# Exploring a nanobody against an XRE family transcriptional regulator

Our target is an XRE family transcriptional regulator: MNSKKLTAEELTEKQEKVKAWLHILDKIYGVKMNVFSKAIGIHNQNLHNFRKGKRGLTEEKTILLEKVIVLKYGRLLMLEDREYESISK

Our starting binder is a nanobody, numbered sequentially along its chain: QVQLQESGGGLVQAGGSLRLSCAVSGIIASEYALYWYRQAPGKQRELVAIILRSGKTSYADSAKGRFTISRDNTKNTVYLQMDNLKPEDTAVYYCNAQYGFTSYWGQGTQVTVSS

The two are predicted to dock like this:
Amino acid sequence: MNSKKLTAEELTEKQEKVKAWLHILDKIYGVKMNVFSKAIGIHNQNLHNFRKGKRGLTEEKTILLEKVIVLKYGRLLMLEDREYESISK
Amino acid sequence: QVQLQESGGGLVQAGGSLRLSCAVSGIIASEYALYWYRQAPGKQRELVAIILRSGKTSYADSAKGRFTISRDNTKNTVYLQMDNLKPEDTAVYYCNAQYGFTSYWGQGTQVTVSS
């Protein structure tokens, strides 16, 4: 894992975005959060604590979590098929 | 140019209410997921409420039952009605619009709840 790739502010901003996506998937779409903890190789409690702001994730796990969310739910969140002109009208 | 401009903040006694507004220009707000965040002194910014393009809403636990996010498409404006305010709600409140990976932020409006 290598935090040197992102600044602390960039990592924090990415983590805020990911938490918002997880909130949407959990509370609006009913997606079970253990799907994500299993996919990135962390305990369910660590993901829970990350979402609550009690614990950070490493940069590596944050990036992996972002990728898993986009892969599995990007279409639902409108991330994968983004052609600006085809979507924004 | 895209602008999100929050207003409606101020000083209020505990138990009181405030209605925040986020006036949106340069984009059509109903085409974006709209968020309210807040940041208290010395704390990280935290999610408060979400309204999706569909109109579906969700709230952080700290806001549930007390705050209501809404949108008026004719005014291109998003609101946060905050009731039964507590000193813990003291923070700068930010409006955020998200579409794909594109994100826009307002400058924030201060809410101060005194007891």

Every structure and every rise or fall in binding here comes from computation, with no measurement to confirm it.

## 1. Positions 34 and 58

We begin by changing the binder's leucine 34 to methionine and serine 58 to alanine. Leu34, in CDR1, has no steady contact; Ser58, in CDR2, hydrogen-bonds to target His23 and rests against target Ile28.

Predicted affinity increases, so this becomes our working design. Ala58 keeps only the Ile28 contact, Met34 makes none, and other binder residues pick up target Glu80, Asp81 and Glu83. The serine's hydrogen bond seems dispensable, though we cannot credit either mutation alone.

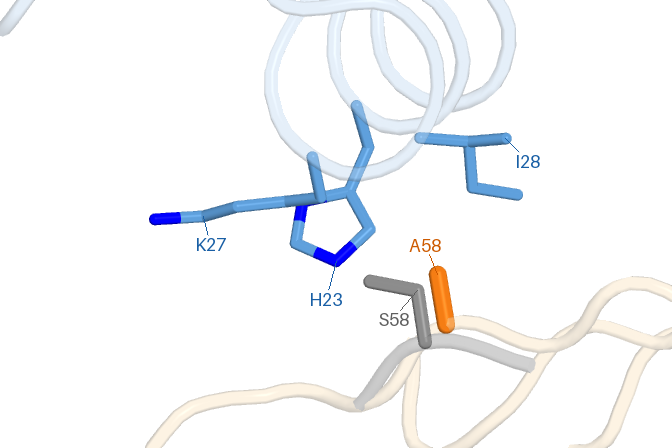
Serine 58 to alanine near target His23, Lys27 and Ile28, with the old side chain gray, the new orange and target residues blue. Each close-up shows one of several predicted models, with close polar atoms joined by dashes; the description keeps to bonds found in a majority of the models.

## 2. Positions 33, 54 and 56

Next come alanine 33 to valine, serine 54 to asparagine and lysine 56 to tyrosine. Ala33 touches target Asp81. Ser54 hydrogen-bonds to target Glu80, while Lys56 salt-bridges that glutamate and contacts target Ile28.

The predicted loss is large. Tyr56 keeps Ile28, but Asn54 has no steady partner and Val33 only grazes Glu80. Losing the polar bonds to that acidic side chain is a likely cause.

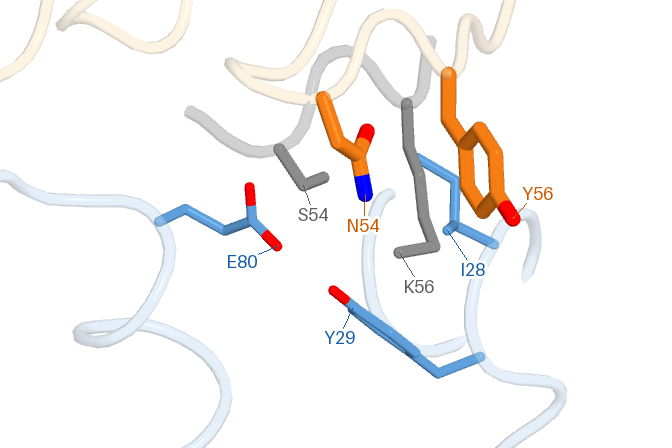
Lysine 56 to tyrosine and serine 54 to asparagine, with target Ile28, Tyr29 and Glu80.

## 3. Positions 33, 57 and 103

This mutant takes alanine 33 to asparagine, threonine 57 to valine and serine 103 to valine. Ala33 lies against target Asp81, while Thr57 and CDR3's Ser103 just brush target Ile28 and Glu13, respectively.

Predicted affinity decreases sharply, and no reliable complex emerges. Both larger replacements for Ala33 have now fared badly, so space there may be tight.

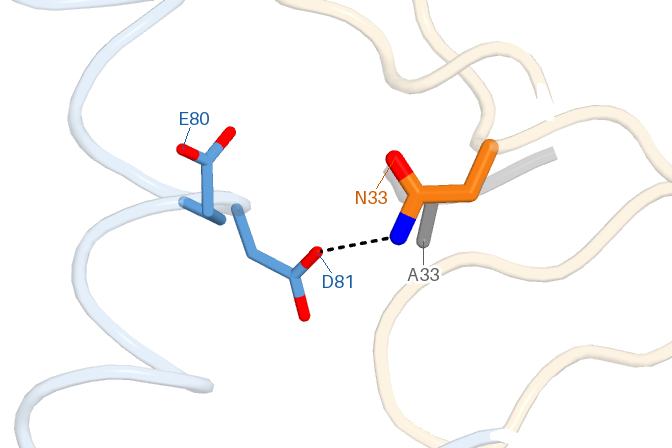
Alanine 33 to asparagine beside target Glu80 and Asp81.

## 4. Positions 53 and 100

Now we try arginine 53 to tryptophan and glycine 100 to arginine. Arg53 contacts target Glu80, including a bond between their backbones, and Gly100 makes a backbone hydrogen bond to target Glu83.

We get a predicted loss. The binder shifts, bringing Trp53 and Arg100 to target Met78, and CDR1 lets go of target Arg82. Perhaps the bulkier pair cannot fit the earlier arrangement.

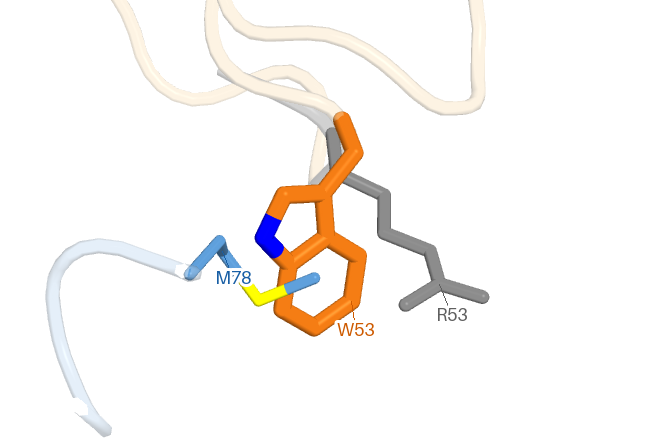
Arginine 53 to tryptophan near target Met78, with the old binder superimposed on the new pose.

## 5. Positions 33, 98 and 103

Here we have alanine 33 to serine, glutamine 98 to glutamate and serine 103 to glutamine. Ala33 meets target Asp81, Gln98 touches target Lys17 and hydrogen-bonds to target Tyr84, and Ser103 skims target Glu13.

This is a predicted gain, and we keep all three. The binder repositions: Glu98 hydrogen-bonds to target Trp21, Gln103 approaches Lys17, and Ser33 has no steady contact. Binder Tyr35 and Leu52 gain target Ile24 and Tyr29, respectively. A carboxylate is a good acceptor for tryptophan's ring NH, which may help, but its contribution is not isolated.

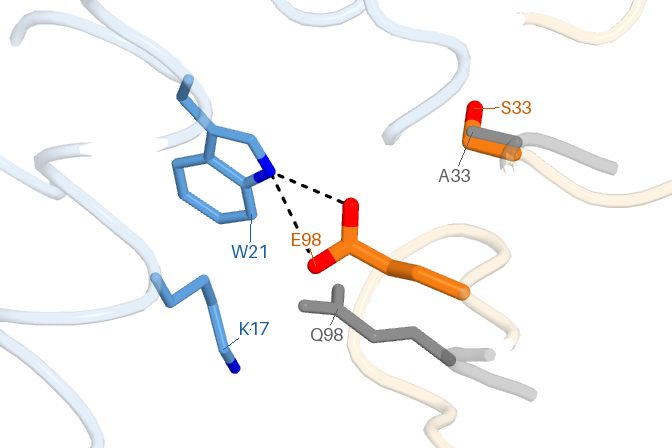
Glutamine 98 to glutamate and alanine 33 to serine, with target Lys17 and Trp21 and the old binder superimposed on the new pose.

## 6. Positions 52, 53 and 59

In CDR2 we change leucine 52 to methionine, arginine 53 to glutamate and tyrosine 59 to valine. Leu52 nestles against target Ile24, Ile28 and Tyr29; Arg53 lies along target Met78; Tyr59 makes a backbone hydrogen bond to target His23.

Predicted affinity decreases steeply, leaving no dependable pose. Methionine may fit the hydrophobic patch less well, and glutamate may be repelled by the target's acidic loop following Met78.

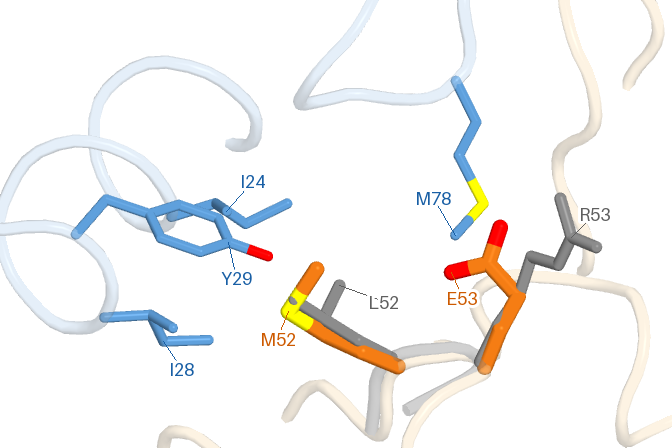
Leucine 52 to methionine and arginine 53 to glutamate, overlaid on the earlier pose with target Ile24, Ile28, Tyr29 and Met78.

## 7. Positions 54 and 57

We revisit serine 54 to asparagine, alongside threonine 57 to isoleucine. Ser54 now has no regular partner, and Thr57 only grazes target Ile28.

Predicted affinity is essentially unchanged, so the working design stays. Asn54 hydrogen-bonds to target Tyr29 and touches target Met78, while Ile57 remains peripheral. Notice that extra contacts need not bring a predicted gain.

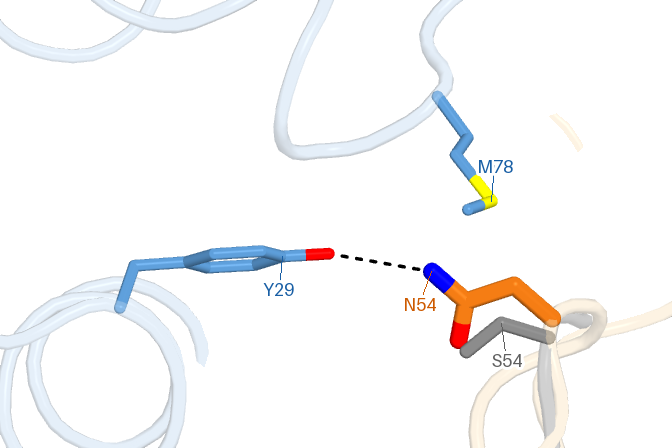
Serine 54 to asparagine beside target Tyr29 and Met78.

## 8. Positions 99 and 103

Over in CDR3, we take tyrosine 99 to leucine and glutamine 103 to asparagine. Tyr99 leans on target Met78, and Gln103 lightly touches target Lys17.

Predicted affinity holds about level, and we keep neither. Leu99 leaves Met78 and brushes target Asp81; Asn103 still skims Lys17. The tyrosine's packing appears to be expendable.

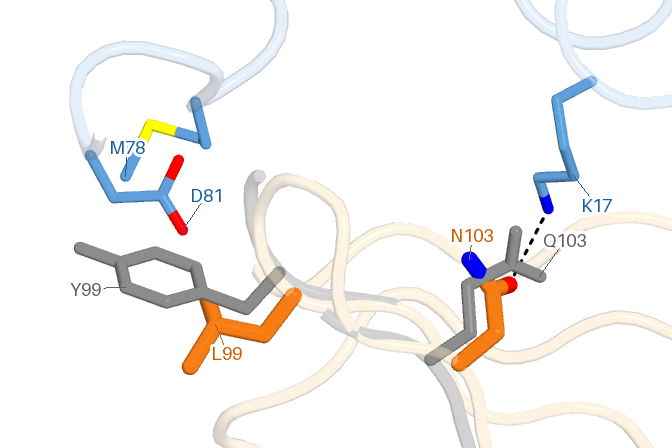
Tyrosine 99 to leucine and glutamine 103 to asparagine, with target Lys17, Met78 and Asp81.

## 9. Positions 52, 53 and 102

Consider leucine 52 to aspartate, arginine 53 to glutamate and threonine 102 to aspartate. Leu52 covers the target's Ile24, Ile28 and Tyr29 patch, Arg53 touches target Met78, and Thr102 has no lasting contact.

The predicted loss is severe, with no trustworthy placement of the binder. Burying aspartate against hydrophobic residues is probably costly, and the added negative charge may clash with the target's acidic loop.

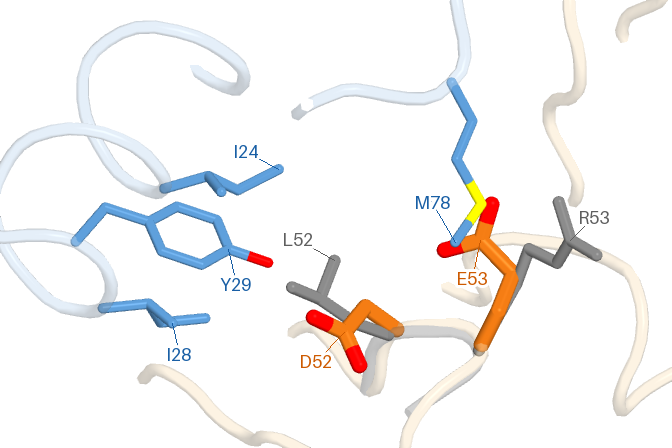
Leucine 52 to aspartate and arginine 53 to glutamate, overlaid on the earlier pose with target Ile24, Ile28, Tyr29 and Met78.

## 10. Positions 35, 52 and 59

The next mutant carries tyrosine 35 to glutamate, leucine 52 to isoleucine and tyrosine 59 to serine. Tyr35 and Leu52 share target Ile24, Leu52 also reaches target Ile28 and Tyr29, and Tyr59's backbone bonds to target His23.

We see a large predicted loss and no convincing complex. Glutamate puts charge where a ring met a nonpolar surface, and isoleucine's different branching may spoil the fit.

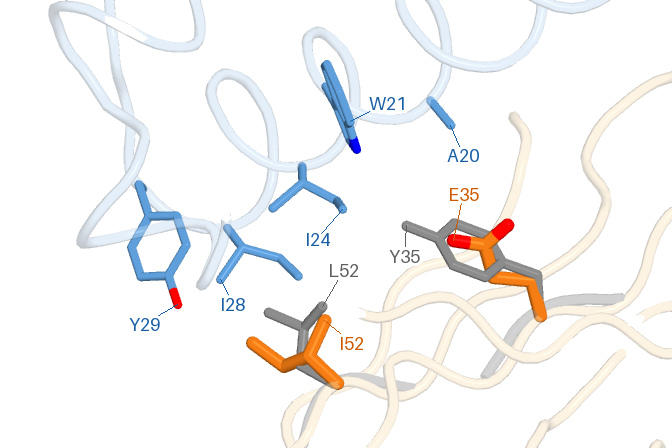
Leucine 52 to isoleucine and tyrosine 35 to glutamate, overlaid on the earlier pose with target Ala20, Trp21, Ile24, Ile28 and Tyr29.

## 11. Positions 53, 58 and 99

We turn to arginine 53 to tyrosine, alanine 58 to leucine and tyrosine 99 to proline. Arg53 and Tyr99 both contact target Met78, while Ala58 sits against target Ile28.

Predicted affinity decreases greatly, and the binder's position becomes uncertain. Leucine may be too big for alanine's spot, or proline may distort CDR3; we cannot separate these from losing the arginine.

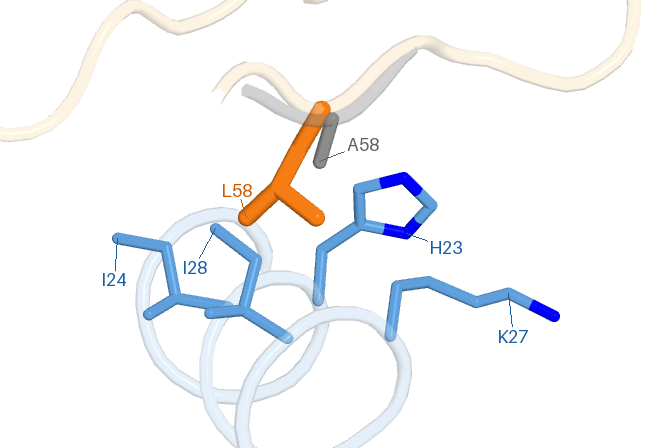
Alanine 58 to leucine, overlaid on the earlier pose with target His23, Ile24, Lys27 and Ile28.

## 12. Positions 101 and 102

Now it is phenylalanine 101 to isoleucine and threonine 102 to arginine. Phe101 rests on target Trp21, whereas Thr102 has no steady partner.

The result is a predicted loss. Ile101 contacts target Tyr84 instead, and Arg102 finds nothing to hold. Position 101 may need the broad face of an aromatic ring.

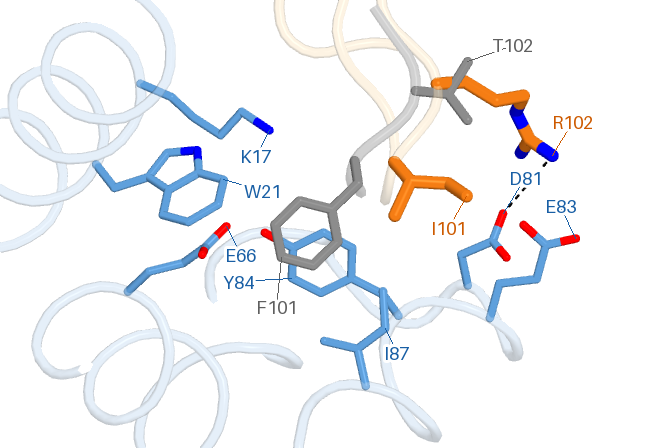
Phenylalanine 101 to isoleucine and threonine 102 to arginine, with target residues including Trp21 and Tyr84.

## 13. Positions 28, 54 and 101

We combine isoleucine 28 to proline, serine 54 to asparagine and phenylalanine 101 to tyrosine. The binder's Ile28, in CDR1, and Ser54 lack steady contacts, and Phe101 touches target Trp21.

Predicted affinity increases, giving us a new working design. Tyr101 settles against target Val70 and Leu79, Asn54 again engages target Tyr29 and Met78, and Pro28 makes no steady contact. Since Asn54 brought no predicted gain in mutant 7, the ring's new hydrophobic seat or a stiffer CDR1 may matter, perhaps in combination with it.

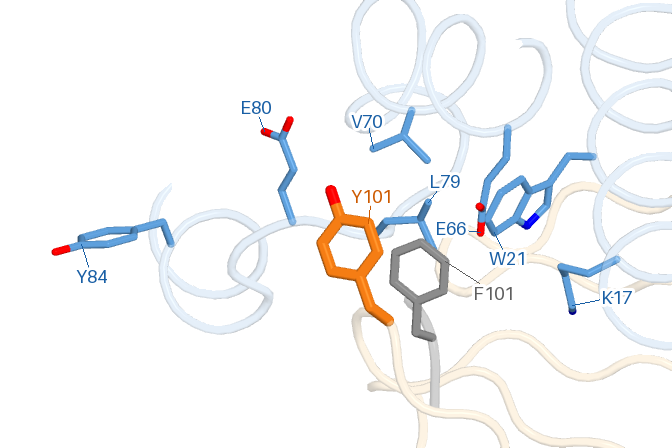
Phenylalanine 101 to tyrosine among target residues including Trp21, Val70 and Leu79.

## 14. Positions 28, 54 and 103

This time we change proline 28 to isoleucine, asparagine 54 to serine and glutamine 103 to serine. Pro28 has no regular contact, Asn54 engages target Tyr29 and Met78, and Gln103 now hydrogen-bonds to target Lys17.

Predicted affinity decreases. Both serines lose those hydrogen bonds, and binder Ile28 stays unengaged. Tyr101, though unmutated, now lies on target Trp21, so its benefit may depend on support from these other positions.

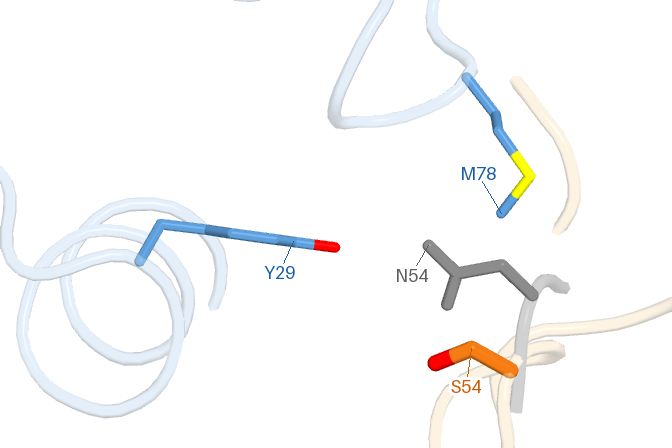
Asparagine 54 to serine near target Tyr29 and Met78.

## 15. Positions 50, 53 and 57

Back in CDR2, we try isoleucine 50 to glutamine, arginine 53 to serine and threonine 57 to tyrosine. Ile50 presses on target Ile24, Arg53 on target Met78, and Thr57 brushes target Ile28.

A heavy predicted loss follows, without a credible pose. A polar amide probably suits Ile24 poorly, and serine lacks arginine's reach.

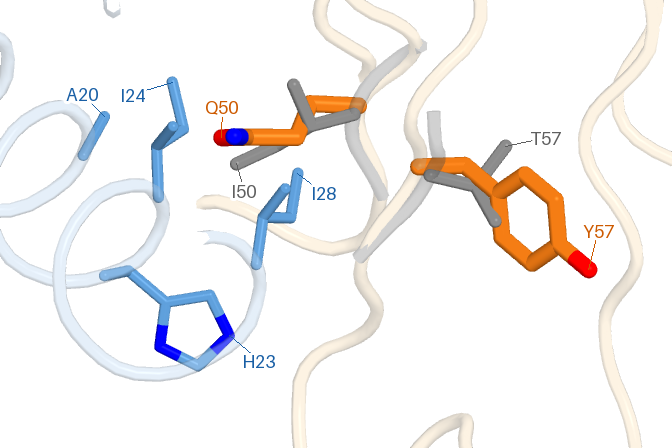
Isoleucine 50 to glutamine and threonine 57 to tyrosine, overlaid on the earlier pose with target Ala20, His23, Ile24 and Ile28.

## 16. Positions 56, 57 and 99

Take lysine 56 to threonine, threonine 57 to phenylalanine and tyrosine 99 to aspartate. Lys56 stretches across target Ile28 and Tyr29, Thr57 grazes that isoleucine, and Tyr99 now has no steady contact.

Predicted affinity decreases drastically, with no well-defined complex. Threonine may be too short to replace lysine's carbon chain, and this is also our second poor result with a ring at 57.

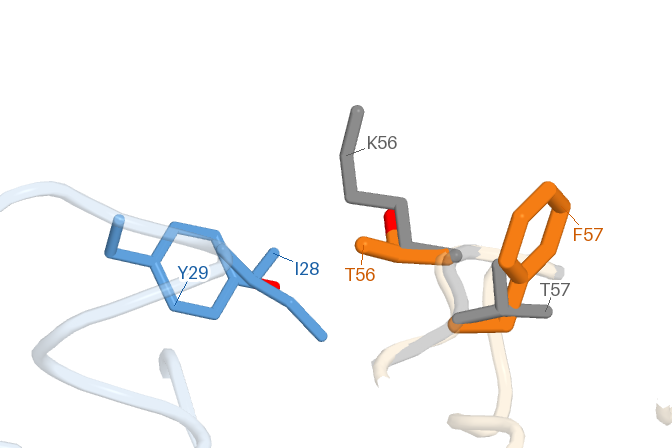
Lysine 56 to threonine and threonine 57 to phenylalanine, overlaid on the earlier pose with target Ile28 and Tyr29.

## 17. Positions 35, 56 and 59

Here the mutations are tyrosine 35 to leucine, lysine 56 to arginine and tyrosine 59 to phenylalanine. Tyr35 covers target Ala20 and Ile24, Lys56 spans target Ile28 and Tyr29, and Tyr59's backbone bonds to target His23.

The predicted loss is large. The binder shifts: Leu35 keeps only Ala20, Arg56 only Ile28, and Phe59 disengages. Binder Glu98 and Gln103 also lose their bonds to target Lys17. Apparently, shape matters here as well as chemical class.

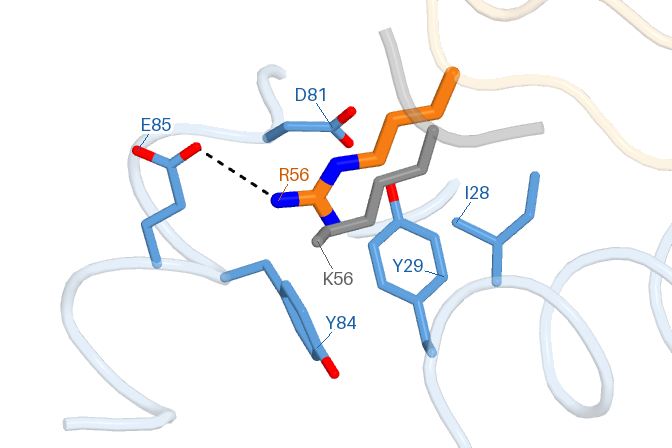
Lysine 56 to arginine, with target residues including Ile28 and Tyr29.

## 18. Positions 52, 96 and 100

We test leucine 52 to glutamate, asparagine 96 to aspartate and glycine 100 to arginine. Leu52 fills the target's Ile24, Ile28 and Tyr29 patch, Asn96 hydrogen-bonds to target Lys17, and Gly100 skims target Leu79.

Predicted affinity decreases sharply, and no reliable pose remains. Aspartate could in principle pair with Lys17, so charge on the hydrophobic patch and bulk at 100 are likelier suspects.

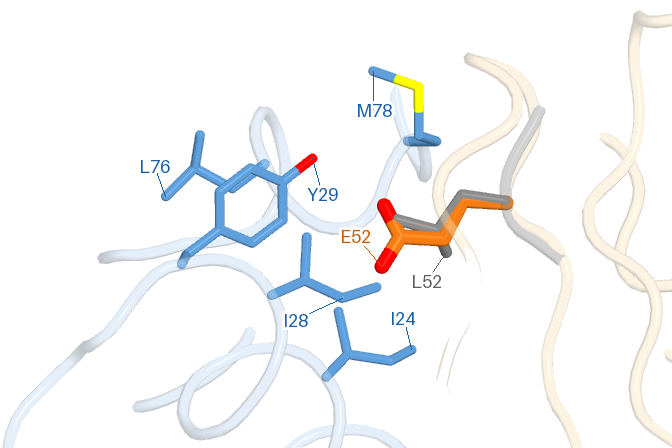
Leucine 52 to glutamate, overlaid on the earlier pose with target Ile24, Ile28, Tyr29, Leu76 and Met78.

## What this target wants

Our best design is mutant 13, which builds on mutants 1 and 5. It has a confidently modelled interface and a large predicted gain over the start.

Here is its sequence: QVQLQESGGGLVQAGGSLRLSCAVSGIPASEYSMYWYRQAPGKQRELVAIILRNGKTAYADSAKGRFTISRDNTKNTVYLQMDNLKPEDTAVYYCNAEYGYTQYWGQGTQVTVSS

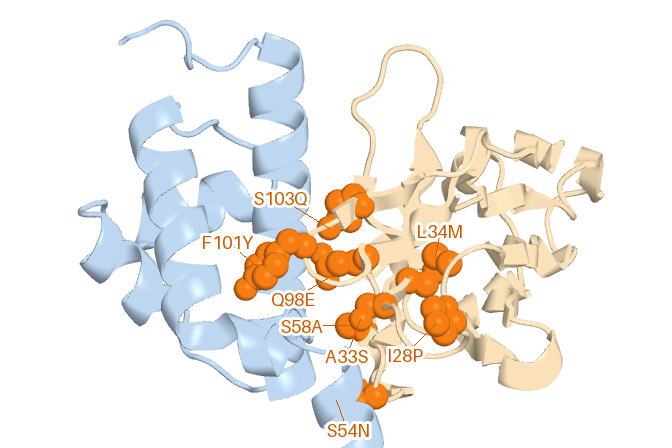
The final complex, with the target pale blue, the binder pale orange and side chains differing from the start as orange spheres.

The predictions favor close nonpolar packing over the target's Ala20, Ile24, Ile28 and Tyr29. The binder supplies it with Tyr35, Leu47, Ile50, Leu52, the long chain of Lys56 and a small Ala58. Arg53 lies along target Met78, and an aromatic Tyr101 meets target Val70 and Leu79.

Around that core, they favor matched polar partners. Binder Asn96, Glu98 and Gln103 gather at target Lys17, with Glu98 also bonding to target Trp21. Binder Asn54 bonds to target Tyr29, and Tyr59's backbone to target His23. In the framework, Arg45 and Asp61 salt-bridge target Glu16 and Lys52, respectively.

They disfavor charged or polar replacements at binder positions 35, 50 and 52, bulk at 58 and 100, and rings at 57. Every mutant replacing Tyr35, Leu52, Arg53, Lys56 or Tyr59 shows a predicted loss, even with similar side chains. Because mutations always come in groups, these preferences remain inferences about individual positions.